Engineer: The target is a tetratricopeptide repeat protein from the Stenotrophomonas maltophilia group, possibly just one domain of it. The site is mostly helical, with aromatic and aliphatic side chains among charged ones. The binder is a nanobody.

Target sequence: MCRSVVPLFFDACGEDDAHAEADSFATLRQATDKGYIPAIYAVGLCLLTGDRVEQDVMRAAACFERASEAGYPSAMFEFGLALFHGKGVARDVPRAVDLIRASAQGGNEYAREFLLAYSLDVGT

Starting binder: QVQLQESGGGLVQPGGSLRLSCAASGDISGFYLLGWYRQSPGKQRELVATIVTGPGGDHVYSVKGRFTISRENAKNAWYLQMNSLKPEDTGVYYCHARGFGGRDSWGQGTQVTVSS

This is the structural model for those sequences.
């Protein structure tokens, strides 16, 4: 489920249309084409979970990488997870840990909890 | 979204033991983190124990103090064994699961009270 996209794309669901989710994805794609970073991240979440699109973990990882390169902490975390586990991208643990640390420094709560749970140094 | 339910809490004397259980409504193999947190009165929620999936797919178990954690995939469950309990272990214990794409599930909590 793309639960994180609702604040970025005001809710068309006030009309309870069964096609509203498909229309919302088209809106996300247009924003992605214009380089709007939160939209790129949201498309990544949809591709990762198969929400309103055919699941594609490789394209999901690519979306997270694009948004991560722009410094988006949530995307840094998701791309870091993808690298850590080799999900849609070749596993690269050192790079994953660096990204997750950067994500935590950027204020991502999940990244901080990941470092704690995996007994990894938060770093500087 | 998977629903989590804790059980096994209660009142126990110092030095006693309790085993907490977390039952999930569905398959837990897709979560990279299974855990237990506690919140003592007037304090922040703190991590007590985790089972995490390492980069090679192996499970890594981490616990604080006198506790152990285990999992049983066939029952979609994981457990916290608490031994040699002390009054400072009193609090509400929550089970937690986290997966890819921001999936995050918490139980409602179970009270553990260690008192003579």
């Amino acid at each position: 489920m793309c639960r994180s996209v609702v604040p970025l794309f005001f809710d068309a669901c006030g009309e309870d249309d069964a096609h509203a989710e498909a229309d919302s994805f088209a809106t996300l794609r247009q924003a992605t084409d214009k380089g709007y970073i939160p939209a790129i991240y949201a498309v990544g979440l949809c591709l990762l979970t198969g929400d309103r699109v055919e699941q594609d973990v490789m394209r999901a990882a690519a979306c997270f990488e694009r948004a991560s390169e722009a410094g988006y902490p949530s995307a840094m975390f998701e791309f870091g997870l993808a690298l850590f586990h080799g999900k849609g991208v070749a596993r690269d643990v050192p790079r994953a840990v660096d990204l997750i640390r950067a994500s935590a420094q950027g204020g991502n709560e999940y990244a901080r909890e990941f470092l704690l749970a995996y007994s990894l140094d938060v770093g500087t | 979204q998977v629903q989590l339910q804790e059980s096994g809490g209660g009142l126990v004397q110092p030095g006693g033991s309790l085993r907490l259980s977390c039952a999930a409504s569905g398959d837990i193999s897709g979560f990279y983190l299974l855990g237990w947190y506690r919140q003592s009165p007037g304090k922040q929620r703190e991590l007590v124990a985790t089972i995490v999936t390492g980069p090679g797919g192996d499970h890594v178990y981490s616990v604080k103090g006198r506790f152990t954690i285990s999992r049983e995939n066939a029952k979609n469950a994981w457990y916290l064994q608490m031994n040699s309990l002390k009054p400072e272990d009193t609090g509400v214990y929550y089970c937690h699961a986290r997966g890819f794409g921001g999936r995050d599930s918490w139980g409602q909590g179970t009270q553990v009270t260690v008192s003579s």

What are we judging from?

Analyst: Structures and outcomes are all computed, with each change's effect inferred from a modelled interface rather than measured. Numbering is sequential along each chain, not by an antibody scheme. Each step is compared with the parent, the best design so far.

Engineer: The first step is P55L, in the binder's CDR2. The proline rests on target F84 and V93, and its backbone hydrogen-bonds to target R91. What's the predicted outcome?

Analyst: A large reduction in binding, so P55 stays. The variant has no reliable pose. Proline restricts the backbone and may hold this loop in shape.

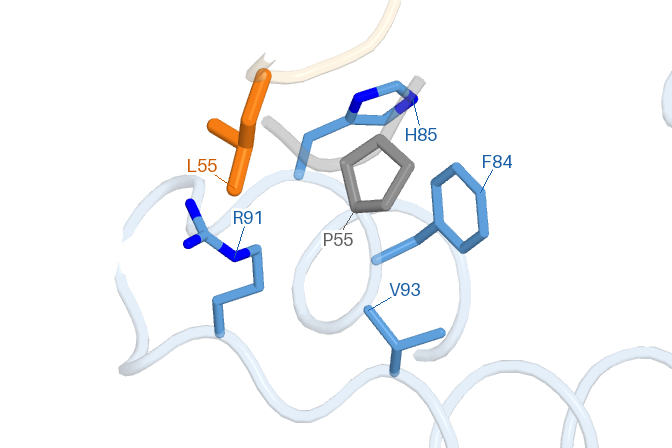
P55L laid onto the parent's pose near target F84, H85, R91 and V93, with the old side chain gray, the new one orange and target residues blue. Dashes in these pictures mark polar contacts in a single prediction; the text counts only contacts that most of the models share.

Engineer: T53Y changes a CDR2 residue that only grazes target F84 and H85. Sum up the predicted effect.

Analyst: Steep decline. Tyrosine still only grazes them, and binder T50 loses its packing on target A117. The ring may disturb the loop while adding nothing useful.

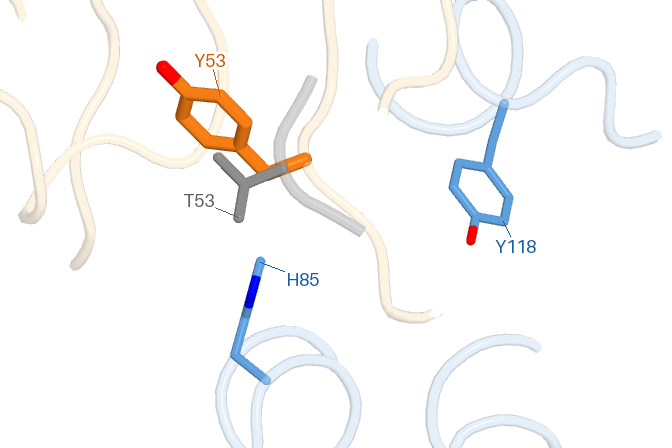
T53Y with target H85 and Y118.

Engineer: CDR3's R98 packs on target Y110 and forms a salt bridge with target E113. If I keep only improvements, does R98L qualify?

Analyst: It qualifies; predicted binding goes up, and this becomes the parent. Leucine keeps the Y110 contact, and binder framework Y37 now hydrogen-bonds to E113. The salt bridge seems dispensable, perhaps because E113 finds another partner.

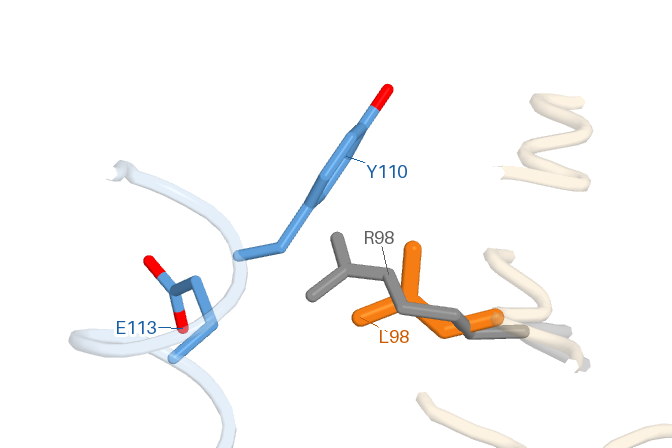
R98L with target Y110 and E113.

Engineer: CDR1's Y32 lies against target F77, L81 and F114, with a backbone hydrogen bond to target Y118. Would Y32S bind more tightly or more loosely?

Analyst: More tightly, by prediction, so the parent now carries both changes. Serine touches only L81, but binder L98 gains packing on F77. Removing the ring may let CDR3 settle against that hydrophobic patch.

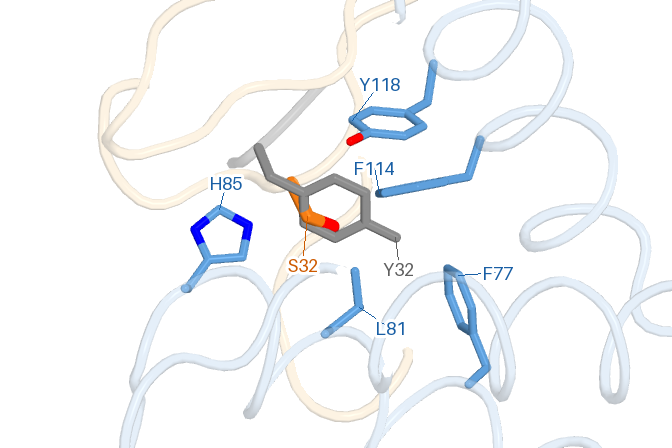
Y32S with target F77, L81, H85, F114 and Y118.

Engineer: Binder L98 now sits on target F77 and Y110. What's the outcome of L98H?

Analyst: No meaningful shift in predicted binding, so leucine stays. Histidine keeps Y110 but not F77. Binder H96 loses its hydrogen bond to Y110, and binder R103 leaves target T49. The contacts don't explain why those losses are tolerated.

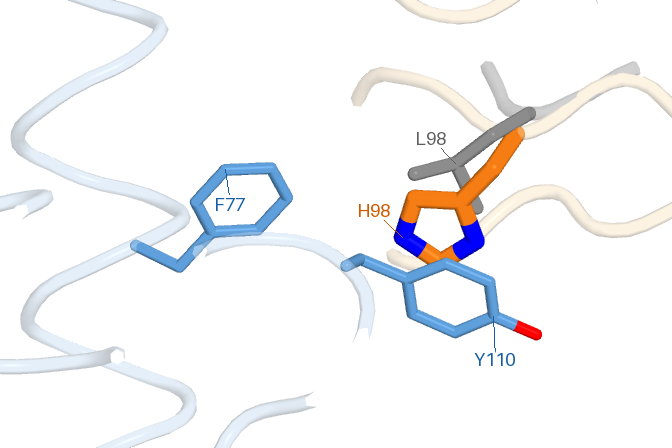
L98H with target F77 and Y110.

Engineer: D58, in CDR2, has no steady contact with the target. Briefly, what does D58N do to predicted binding?

Analyst: Essentially nothing, and the parent stands. Asparagine brushes target D121, and binder S32 gains a hydrogen bond to target H85. The charge at this peripheral position seems to matter little.

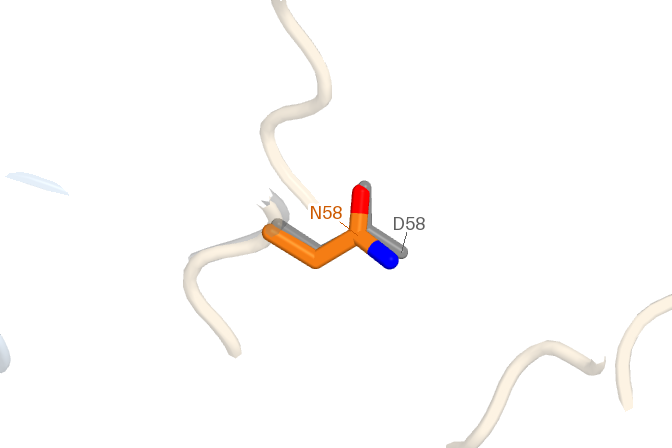
D58N, with no target residue close enough to draw.

Engineer: In CDR3, G101 makes a backbone hydrogen bond to target E78. Does G101S earn a place?

Analyst: It doesn't; predicted binding falls sharply, and no convincing pose emerges. Glycine allows tight approaches and unusual backbone angles, either of which may be needed to reach E78.

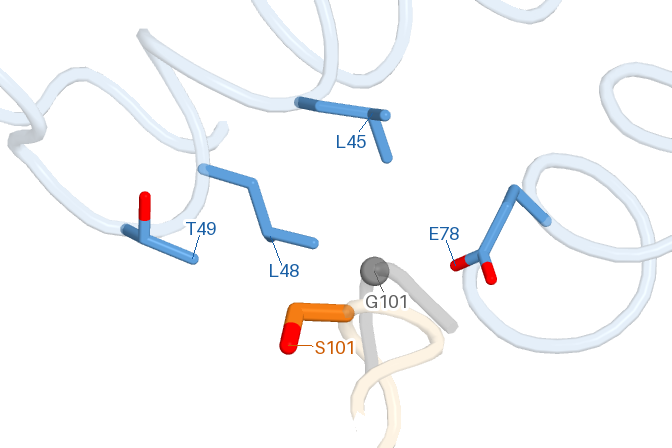
G101S laid onto the parent's pose near target L45, L48, T49 and E78.

Engineer: Its neighbor F100 packs against target L81, H85 and K87. Is F100G tighter or looser than the parent?

Analyst: Far looser in the prediction, so F100 stays. Glycine only skims target L48, T49 and E78, and binder R103 comes off T49. The ring probably anchors CDR3 by covering surface that glycine cannot.

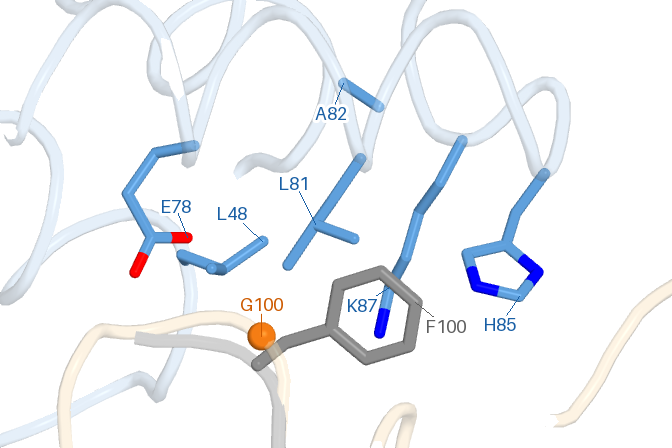
F100G with target L48, E78, L81, A82, H85 and K87.

Engineer: CDR1's L33 nestles against target Y110, E113 and F114. What comes of L33V?

Analyst: A large predicted reduction, with no dependable pose, so it is dropped. Valine is also hydrophobic, but shorter and branched nearer the backbone. Leucine's reach and shape probably matter here.

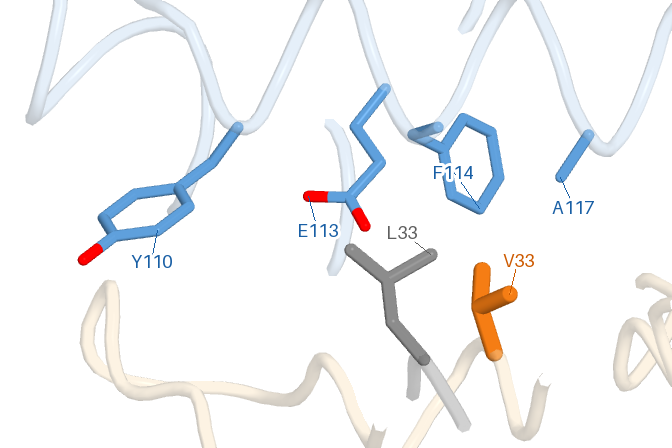
L33V with target Y110, E113, F114 and A117.

Engineer: CDR3's H96 both packs on target Y110 and hydrogen-bonds to it. Give me the short verdict on H96A.

Analyst: A major decline in predicted binding. Alanine makes no steady contact, and the pose shifts. Binder L33 and T50 lose their packing on target E113, and T50 its hydrogen bond too. Histidine's hold on Y110 may position the wider interface.

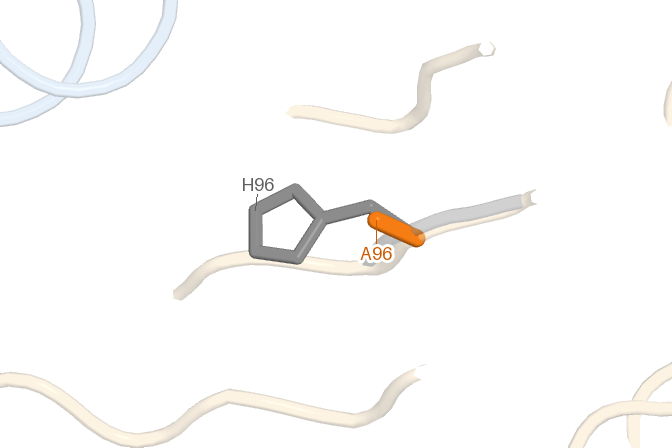
H96A with the old binder laid onto the new pose and no target residue close enough to draw.

Engineer: CDR2's V52 contacts target F84, F114 and A117. Does V52P make the cut?

Analyst: No; predicted binding drops a long way. Proline packs on A117 and Y118 but leaves both phenylalanines. Binder T50 gains A117 while losing its hydrogen bond to E113, and binder S32 and L33 lose L81 and Y110 respectively. Proline's constrained backbone may misalign the surrounding contacts.

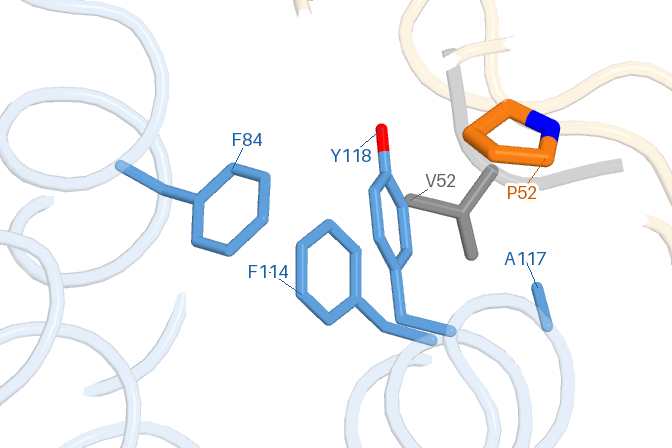
V52P with target F84, F114, A117 and Y118.

Engineer: Binder S32 rests on target L81. Does S32G tighten or loosen binding?

Analyst: It loosens it greatly in the model, so serine stays. Glycine merely brushes target H85, while binder L33 loses E113 and R103 loses T49. This position seems to suit a small side chain, with glycine perhaps too flexible or too small to reach L81.

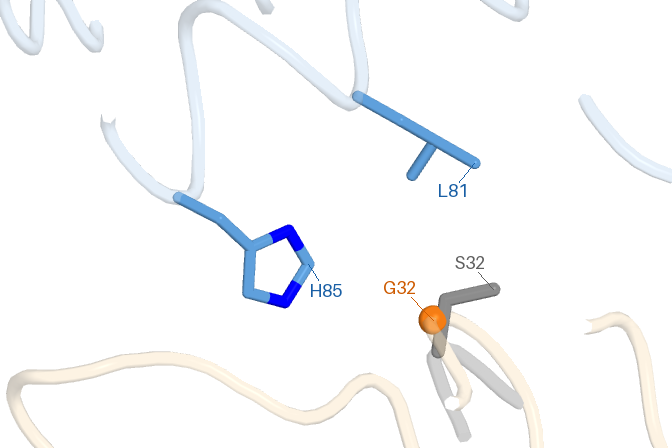
S32G with target L81 and H85.

Engineer: In the current parent, T53 makes a backbone hydrogen bond to target H85. What's the outcome of T53D?

Analyst: A reduction in predicted binding, so it isn't kept. Aspartate only grazes F84 and H85. Binder P55 moves from H85 to F84, binder H59 loses A117, and R103 loses T49. With tyrosine also faring poorly, threonine's compact branched shape may help set the loop.

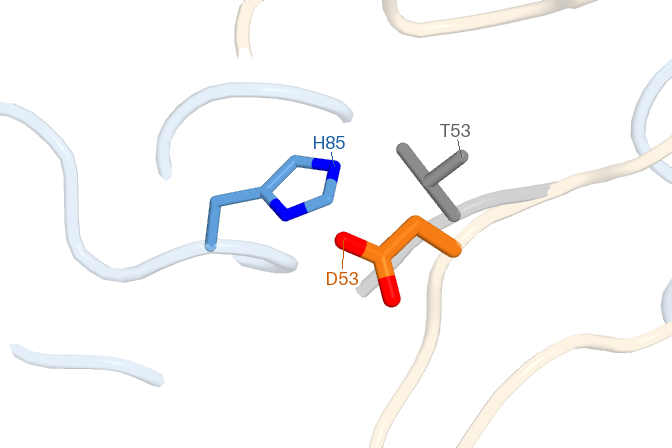
T53D with target H85.

Engineer: Back to binder L98, on target F77 and Y110. What is predicted for L98P?

Analyst: Severe decline. The model finds no trustworthy pose. Proline lacks a backbone NH and restricts the chain, which may distort CDR3.

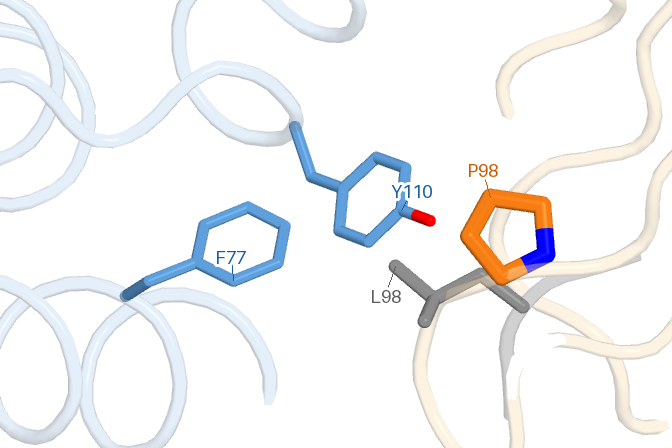
L98P laid onto the parent's pose near target F77 and Y110.

Engineer: And L98M, replacing the same leucine against F77 and Y110? Does that count as an improvement?

Analyst: It doesn't; predicted binding goes down. Methionine keeps both contacts, though binder T53 loses its backbone bond to target H85. The local contacts don't explain this well. Since histidine is tolerated and methionine is not, shape or flexibility may count for more than hydrophobicity.

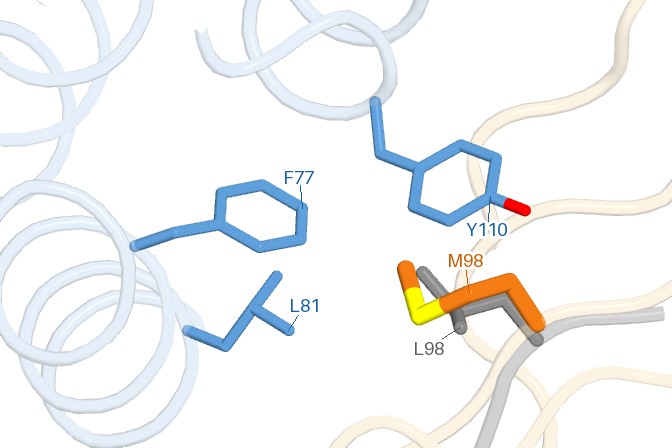
L98M with target F77, L81 and Y110.

Engineer: CDR2's G54 makes only glancing contact with target F84 and H85. Is G54Y tighter or looser?

Analyst: Looser, as modelled, so glycine stays. Tyrosine packs on target F84, R91 and V93, but binder T53 loses its bond to H85, and P55 loses H85 and R91. The new ring seems to gain its contacts at its neighbors' expense.

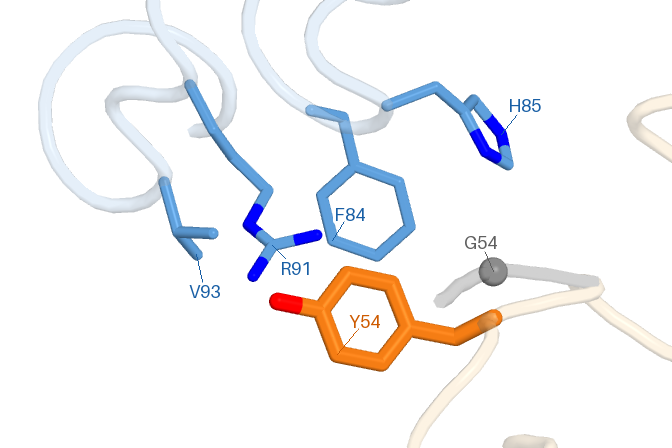
G54Y with target F84, H85, R91 and V93.

Engineer: What's the outcome of G101P, at the binder glycine whose backbone bonds to target E78?

Analyst: A large predicted reduction, with no credible pose. Proline has no NH to donate to E78. Serine has one and also fares badly, so the position probably needs glycine's size or freedom.

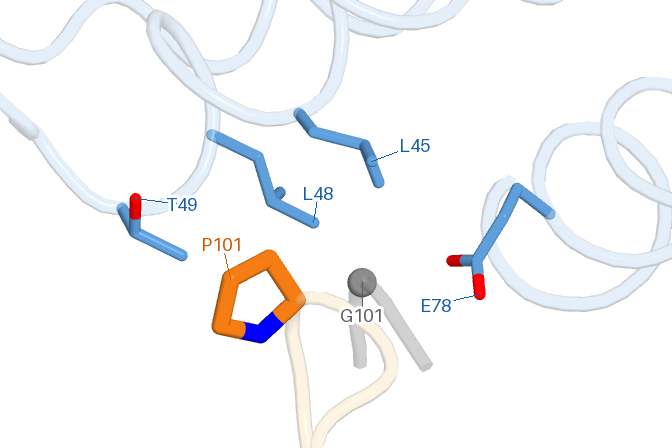
G101P laid onto the parent's pose near target L45, L48, T49 and E78.

Engineer: CDR2's G56 just brushes target R91. What's the short answer on G56Q?

Analyst: A heavy decline in predicted binding. Glutamine finds no steady contact, binder V52 loses target F84, and binder R103 loses target T49. Glycine may permit a turn that positions the rest of CDR2.

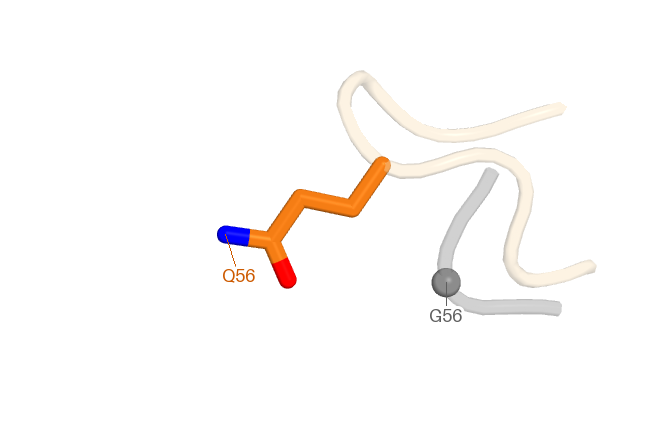
G56Q with the old binder laid onto the new pose and no target residue close enough to draw.

Engineer: Which design comes out best overall?

Analyst: The one carrying R98L and Y32S. It is predicted to bind far better than the starting design, and its modelled interface is confident.

Final binder: QVQLQESGGGLVQPGGSLRLSCAASGDISGFSLLGWYRQSPGKQRELVATIVTGPGGDHVYSVKGRFTISRENAKNAWYLQMNSLKPEDTGVYYCHALGFGGRDSWGQGTQVTVSS

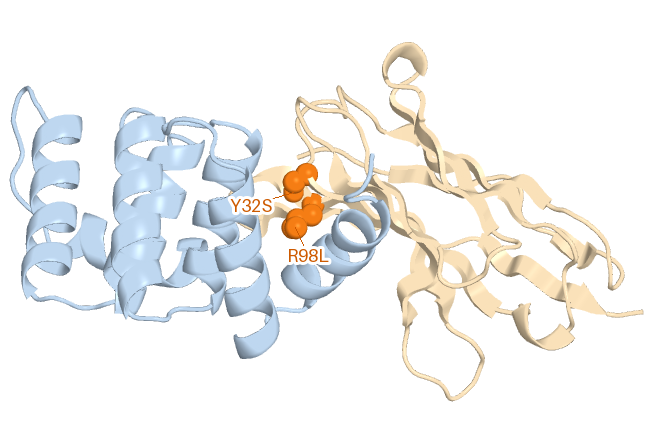
The final complex, with the target pale blue, the binder pale orange and the side chains changed by R98L and Y32S as orange spheres.

Engineer: So what does this target want from a binder?

Analyst: The predictions favor well-fitted packing on its aromatic and aliphatic helix residues, supported by hydrogen bonds. On the binder, that means leucine at 33 against Y110, E113 and F114, valine at 52 against F84, F114 and A117, and phenylalanine at 100 against L81, H85 and K87. Histidine at 96 holds Y110. Leucine at 98 covers F77 and Y110, though histidine does about as well, and position 32 does best with serine beside L81.

The target's acidic residues are met by hydrogen bonds: E113 by binder Y37 and T50, E78 by the backbone of G101 and G102, and D121 by H59. Of those binder positions, only 101 is probed by a change.

The predictions also favor preserving the loop shapes, with T53, P55 and glycines at 54, 56 and 101. They argue against added bulk in the CDR2 turn, proline at 52, 98 or 101, and trimming the side chains at 33, 96 or 100. A salt bridge or a well-packed ring is worth keeping only if it also suits the residues around it.